Scientist: Which surface of the target, an SCP2 sterol-binding domain-containing protein from Actinomycetota, does this minibinder cover?

Target: MTTGTSERRRSPAAAFFDDLAGRGCEPLLKNVSGTIRFDLDDGGRVEHWSVSIDEGDVAVSHSRARADAVIRLAKSTFEGMIGGRVNAMAATLRGELVAEGDLSLMTMFQRVFPGPAGT

Starting binder: QREKARENAFRWLYSLYEVSVKTNGVDASEAEKYLEKPVSVLLEIPSESFEEAVKKFEKDADKFEKYVAQQ

In silico complex, binder last:
């Protein structure tokens, strides 16, 4: 009936977080525990995505509460990262990504992003 | 602005080193070899075209990221 409407409401970023939460347990994060909040700036409006990890068990919410790490960037930059087109460290060097708090947590989390061709 | 961004890139690069050695059991001397090139690029940014430096940094940092992912 209105499939286009549903697709219009789910950005690639939202799809990423929904898919991650839907898996429940992410093997790449099995030794990871903590909370990372992504603040995605979409044309001046900030979306908050809080990712809570308990030894690989992932839960996602829109909480604005304190997190162990807070990652701030444009929504388009984040979508480039989940699409494998933008490297997080390079974005940081460009000033496009600001990470605060427990950077080791984000370092372990970034494994879930698609990387450039693997080796 | 760019100086702070460079410092933040250093922080992230060294976080990858610390996680790899302390959490993933990567040999410290091997991880240090992967640090050499991206660190060198970050130290030379004031003397090079910024966009060229970012591309070099990304290439070298990606090699370190891939090495750690293989461990």
């Amino acid at each position: 009936m209105t499939t286009g409407t549903s697709e219009r409401r789910r950005s690639p970023a939202a799809a990423f977080f929904d898919d991650l939460a839907g898996r429940g347990c992410e093997p790449l994060l099995k030794n990871v525990s903590g909370t990372i909040r992504f603040d995605l700036d979409d044309g001046g409006r900030v979306e908050h995505w809080s990712v809570s990890i308990d030894e690989g068990d992932v839960a996602v919410s829109h909480s604005r509460a304190r997190a162990d790490a807070v990652i701030r960037l444009a929504k388009s930059t984040f979508e480039g990262m989940i699409g494998g087109r933008v490297n997080a460290m390079a974005a940081t060097l460009r000033g496009e990504l600001v990470a605060e708090g427990d950077l080791s947590l984000m370092t372990m989390f970034q494994r879930v992003f698609p990387g450039p061709a693997g080796t | 602005q760019r100086e702070k961004a460079r410092e933040n890139a250093f922080r992230w690069l060294y976080s990858l080193y610390e996680v790899s050695v302390k959490t993933n059991g990567v040999d410290a001397s091997e991880a240090e070899k992967y640090l050499e090139k991206p660190v060198s690029v970050l130290l030379e940014i004031p003397s090079e075209s910024f966009e060229e430096a970012v591309k070099k940094f990304e290439k070298d940092a990606d090699k370190f990221e891939k090495y750690v992912a293989q461990q």

Colleague: A mostly helical patch, with the target's M89, A90 and L93 on one side, L103 to M108 on the other, and polar N87, R94, Q110 and R111 around them. The binder lays its first and third helices across it. All structures and outcomes here come from computation, with nothing measured at the bench.

Scientist: I'm curious whether the first trial, A5→N in the binder's first helix, leaves the target bound more firmly.

Colleague: Yes, more firmly, by prediction. Alanine touches only the target's L93, while asparagine also reaches G95 in the adjoining loop. A modest polar side chain may suit this edge of the patch. The mutant becomes the parent sequence, the best so far, on which further mutations build.

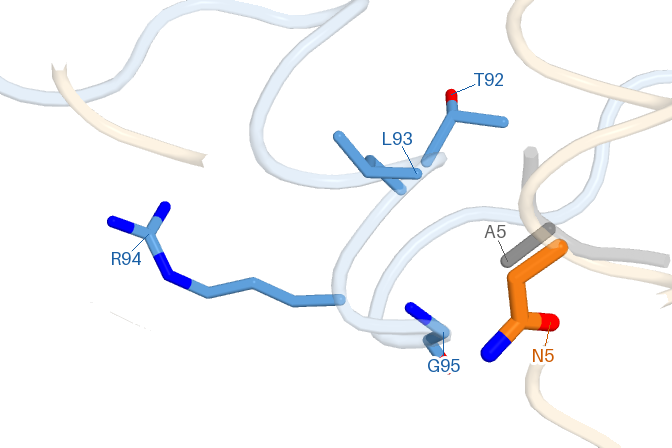
A5→N near the target's L93 and G95, with the old side chain gray, the new one orange and target residues blue. Each close-up shows one of several predicted models, with close polar atoms joined by dashes; some don't hold up in repeat predictions, and the text doesn't count them.

Scientist: Tighter or looser binding after R11→K, in the same helix?

Colleague: Neither, really, in the prediction, so the parent stays. Arginine hydrogen-bonds to the backbone of the target's A99 and rests against L103. Lysine loses that bond and only grazes L103, which suggests the bond contributes little.

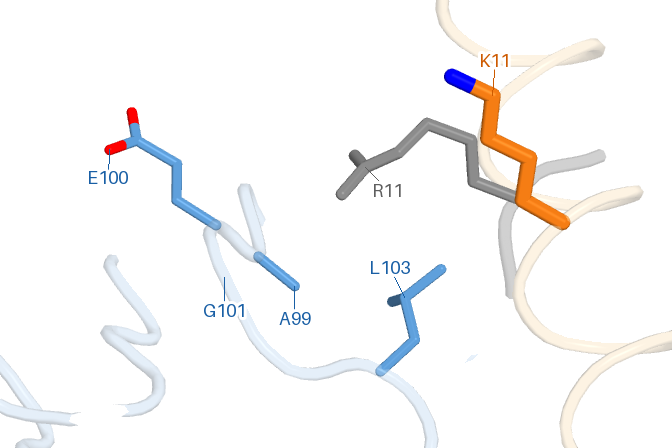
R11→K near the target's A99 and L103.

Scientist: Would you say A69→P, late in the third helix, outperforms the parent sequence?

Colleague: No, it is predicted to underperform badly. Alanine only brushes the target's R111, and proline makes no lasting contact. But proline lacks the backbone hydrogen a helix needs, and contacts shift along this one, with the binder's F50, V54 and A61 each losing some packing. A distorted helix is a plausible cause.

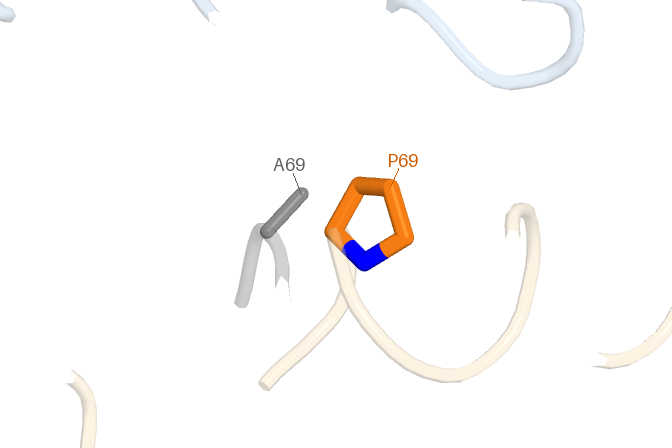
A69→P, with no target residue close enough to draw.

Scientist: Does R6→Y + A9→M, both in the first helix, hold the target more firmly?

Colleague: No, far less firmly, as modelled. Tyrosine settles against the target's L93, which arginine hardly reaches, and methionine extends beyond alanine's L93 contact to M89 and T92. The added bulk may keep the binder from seating well, but I can't assign the loss to either mutation alone.

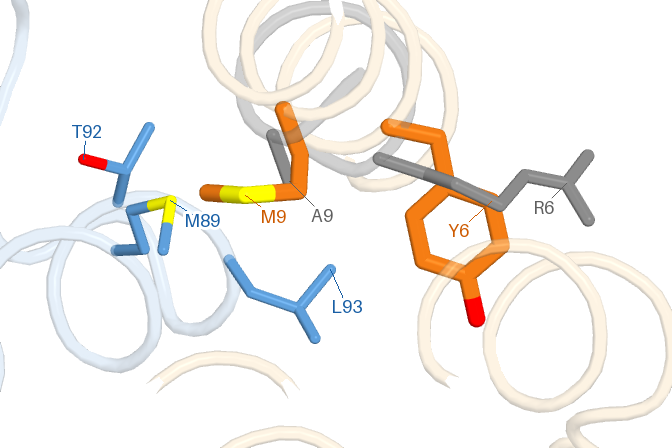
R6→Y + A9→M near the target's M89, T92 and L93.

Scientist: Tighter or looser after N5→V?

Colleague: Much looser, by prediction. Asparagine lies against the target's L93 and G95, whereas the valine variant has no reliable placement on the target. Valine branches close to the backbone, which helices tend to dislike, though I have no contacts to test that idea against.

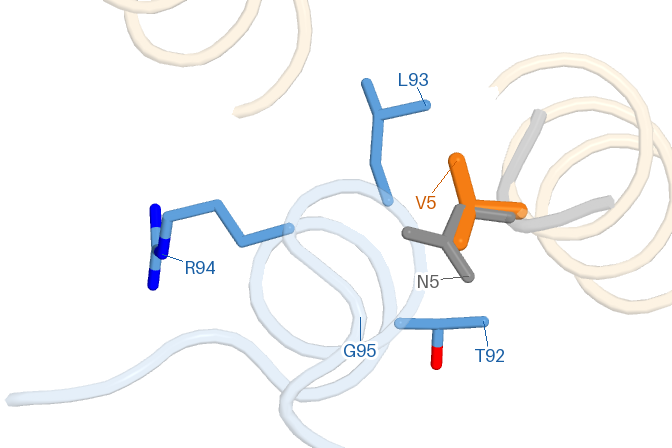
N5→V near the target's L93 and G95.

Scientist: Is it fair to say N5→R outperforms the parent?

Colleague: No, its predicted binding is weaker. Arginine keeps the contacts with the target's L93 and G95 and adds R94, including a backbone hydrogen bond. Meanwhile the binder's third helix trades several contacts. Placing a positive charge beside R94 may cost more than the new bond returns.

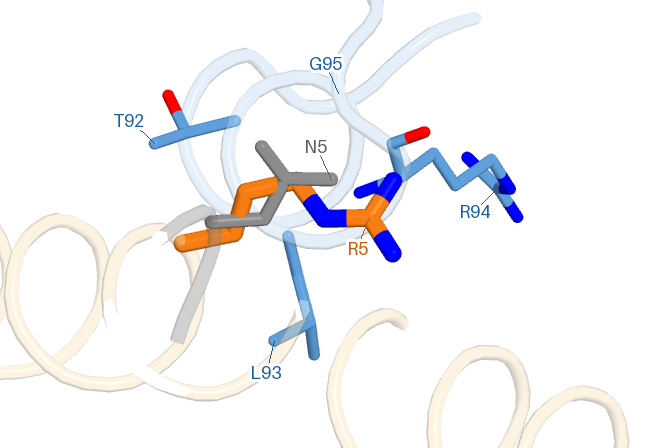
N5→R near the target's L93, R94 and G95.

Scientist: I wonder whether L42→M, in the second helix, gives a firmer grip.

Colleague: No, the computed grip is less firm. Both side chains lie against the target's L93, so the contacts say little about why. Perhaps branched leucine fills that space better than the more flexible methionine.

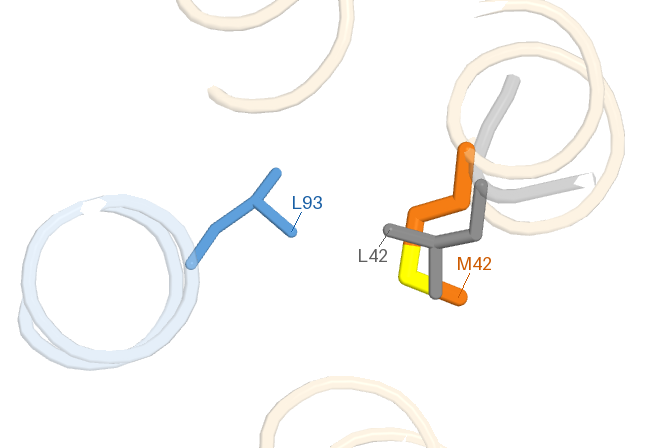
L42→M beside the target's L93.

Scientist: Tighter or looser with N5→Y + E51→Y?

Colleague: Predicted to be far looser, with no trustworthy bound arrangement. The pair replaces both the asparagine at the target's L93 and G95 and the third-helix glutamate that forms a salt bridge with R94. Two large rings may crowd that end of the site, but their effects can't be separated.

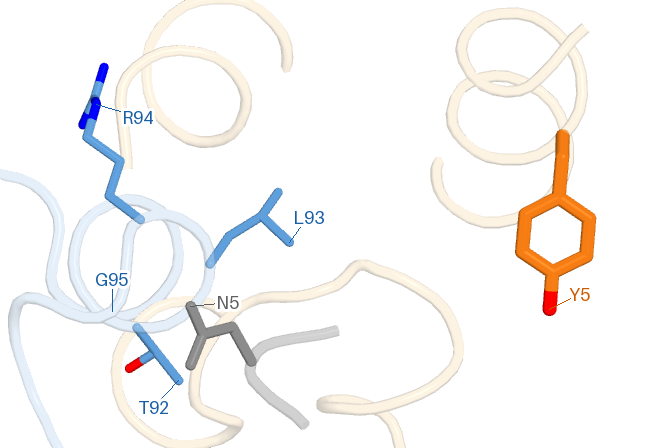
N5→Y laid onto the earlier design's pose, near the target's L93, R94 and G95.

Scientist: Does E58→Q, in the third helix, outperform the parent sequence?

Colleague: No, it falls far short in the prediction. Glutamine touches the target's N87 and A90 just as glutamate does, and only the binder's A61 slips off M89. That hardly explains so large a drop. The negative charge may matter, since the target carries R85 and R94 in this region.

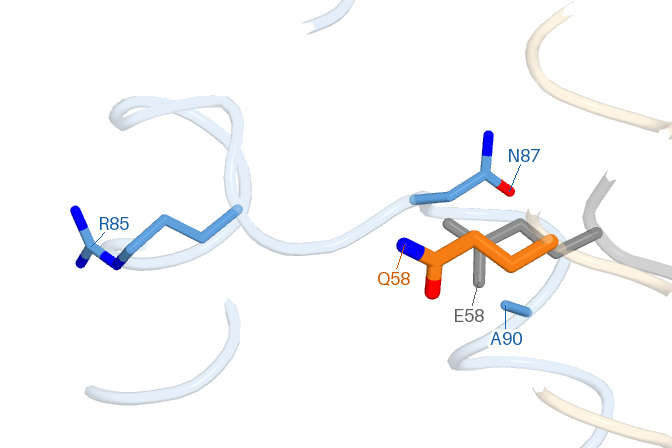
E58→Q near the target's R85, N87 and A90.

Scientist: Is the target held more firmly after R11→I?

Colleague: No, about as firmly, as computed, and the parent stays. Isoleucine keeps the contact with the target's L103 but gives up the bond to A99's backbone. The binder's S15 and V19 also lose touch with T107, while E58 gains a bond to N87's backbone. Together with lysine, this suggests a tolerant position.

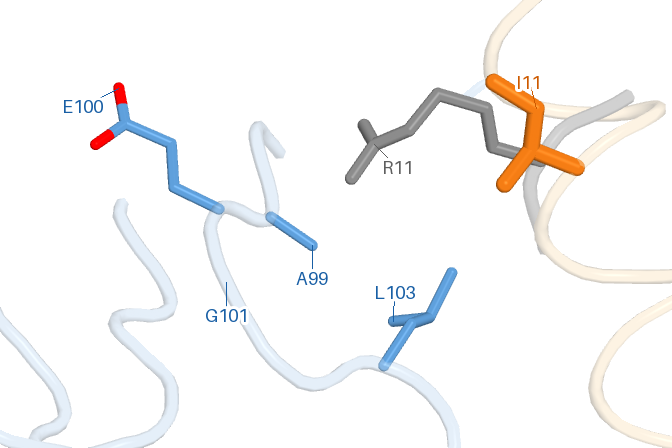
R11→I near the target's A99 and L103.

Scientist: Tighter or looser after W12→F, in the first helix?

Colleague: Tighter, by prediction. Tryptophan spreads over the target's A88, M89, T92, L97, A99, M106 and Q110, while phenylalanine keeps just A88, M89 and M106. Elsewhere, the binder's N24 gains a hydrogen bond to R111 and F57 meets A90. The smaller ring may fit this hydrophobic hollow more comfortably despite touching less. This becomes the parent sequence.

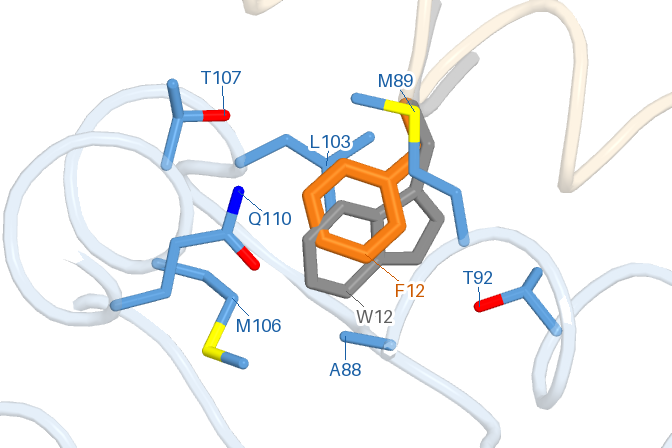
W12→F among the target's A88, M89, T92, M106 and Q110.

Scientist: Can we say S15→P, a turn further along, outperforms that parent?

Colleague: No, it is expected to bind far more weakly, and no dependable pose emerges. Serine hydrogen-bonds to the target's T107 and to the backbone of L103 and S104. Proline has no hydroxyl to offer and probably kinks the helix too.

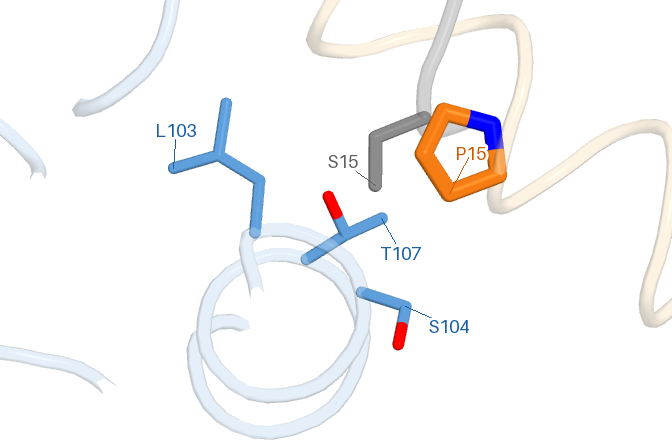
S15→P near the target's L103, S104 and T107.

Scientist: I'd like to know whether N24→L + A61→V, in the first and third helices, binds more firmly.

Colleague: Yes, more firmly, as modelled. Leucine trades asparagine's hydrogen bond with the target's R111 for packing against M108 and R111, and the binder's T23 joins it on M108. Alanine at 61 only skims M89, and valine does little more, skimming N87 too. Covering the greasy M108 is an appealing explanation, but neither mutation is tested alone. Both enter the parent sequence.

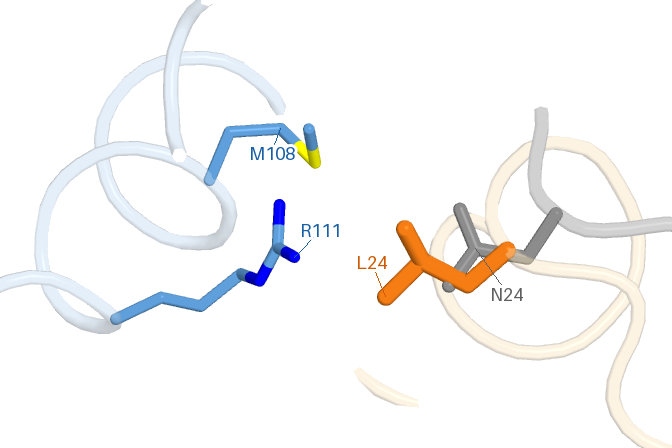
N24→L beside the target's M108 and R111.

Scientist: Tighter or looser with N5→L + V54→Q?

Colleague: Far looser, the prediction says. Leucine keeps asparagine's contacts with the target's L93 and G95. Glutamine, in the third helix, still lies against L93 and R94 and adds a bond to L93's backbone. But the binder's I45 leaves L93, and R94 switches its salt bridge from E51 to E58. A polar group may disturb the nonpolar cluster around L93, though this trial can't separate the mutations.

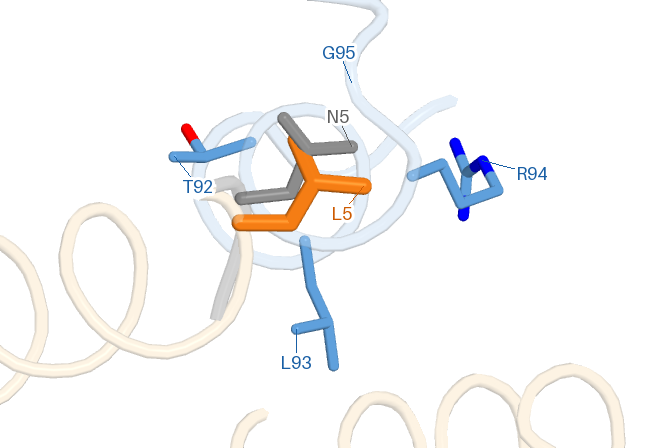
N5→L near the target's L93, R94 and G95.

Scientist: Would N5→L + A69→R outperform the parent sequence?

Colleague: No, predicted performance is on par, so the parent stays. Leucine again touches the target's L93 and G95. Where alanine has no stable contact, arginine bonds to the backbone of Q110 and F113 and rests on G115. This casts suspicion on V54→Q in the previous trial, although arginine could be offsetting a cost from leucine here.

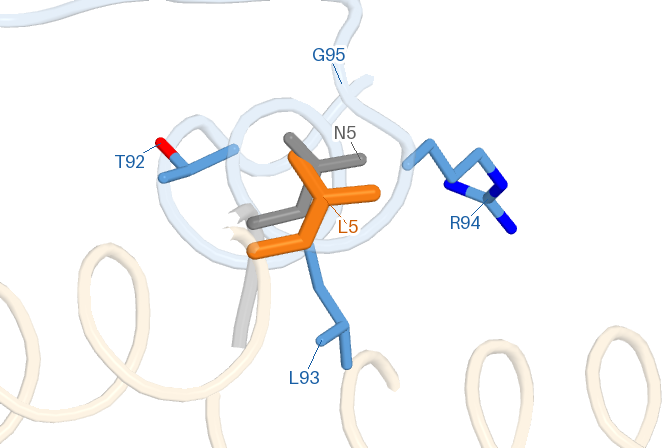
N5→L beside the target's L93 and G95.

Scientist: Does F12→R leave the target more firmly bound?

Colleague: No, much less firmly, by prediction, and the binder finds no convincing position. Phenylalanine sits against the target's A88, M89 and M106. Arginine would put a charge into that nonpolar hollow, which is probably too costly.

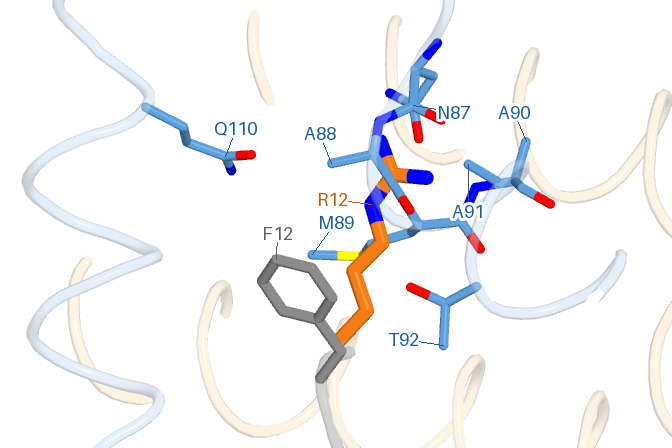
F12→R laid onto the earlier design's pose, near the target's A88, M89, T92 and Q110.

Scientist: Tighter or looser after E51→Q?

Colleague: Neither, really, as computed, and the parent is kept. Glutamine loses the salt bridge with the target's R94 and makes no persistent contact. The binder's E58 pairs with R94 instead, which may make up the difference.

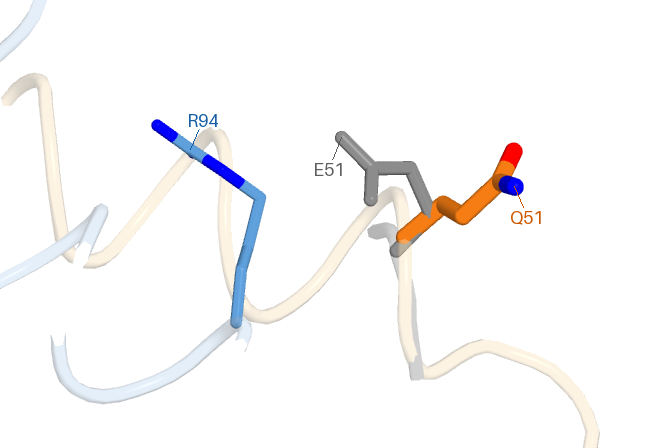
E51→Q near the target's R94.

Scientist: Which design comes out best overall?

Colleague: The one carrying A5→N + W12→F + N24→L + A61→V. It is predicted to bind far better than the starting binder, and its modelled interface is well defined.

Final binder: QREKNRENAFRFLYSLYEVSVKTLGVDASEAEKYLEKPVSVLLEIPSESFEEAVKKFEKDVDKFEKYVAQQ

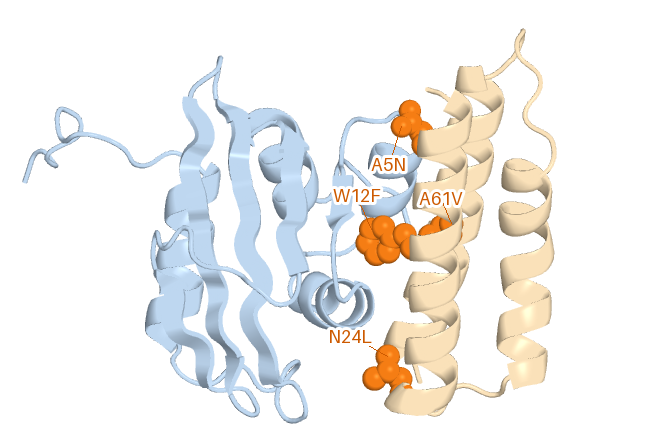
The final complex, with the target pale blue, the binder pale orange and the side chains that differ from the start as orange spheres.

Scientist: So what does this target want from a binder?

Colleague: The predictions favor well-fitted hydrophobic cover with polar partners around it. At binder position 12, they favor an aromatic ring against the target's A88, M89 and M106, with phenylalanine ahead of tryptophan. The target's L93 is cradled by the binder's A9, L42, I45, V54 and F57, and M89 by L13, L16 and F57. At the edge, asparagine is the best supported choice for position 5. Leucine at 24 covers the target's M108, though its benefit is seen only alongside V61.

Among the binder's polar residues, the predictions favor keeping glutamate at 58, by the target's N87, and serine at 15, by L103, S104 and T107. D62 and E65 also bond to N87, but go untested. Positions 11 and 51 look more forgiving.

They disfavor proline at 15 or 69, arginine at 12, valine or arginine at 5, methionine at 42, added bulk at 6 and 9 together, and possibly glutamine at 54. Several variants add contacts yet lose predicted affinity, so fit appears to count for more than reach.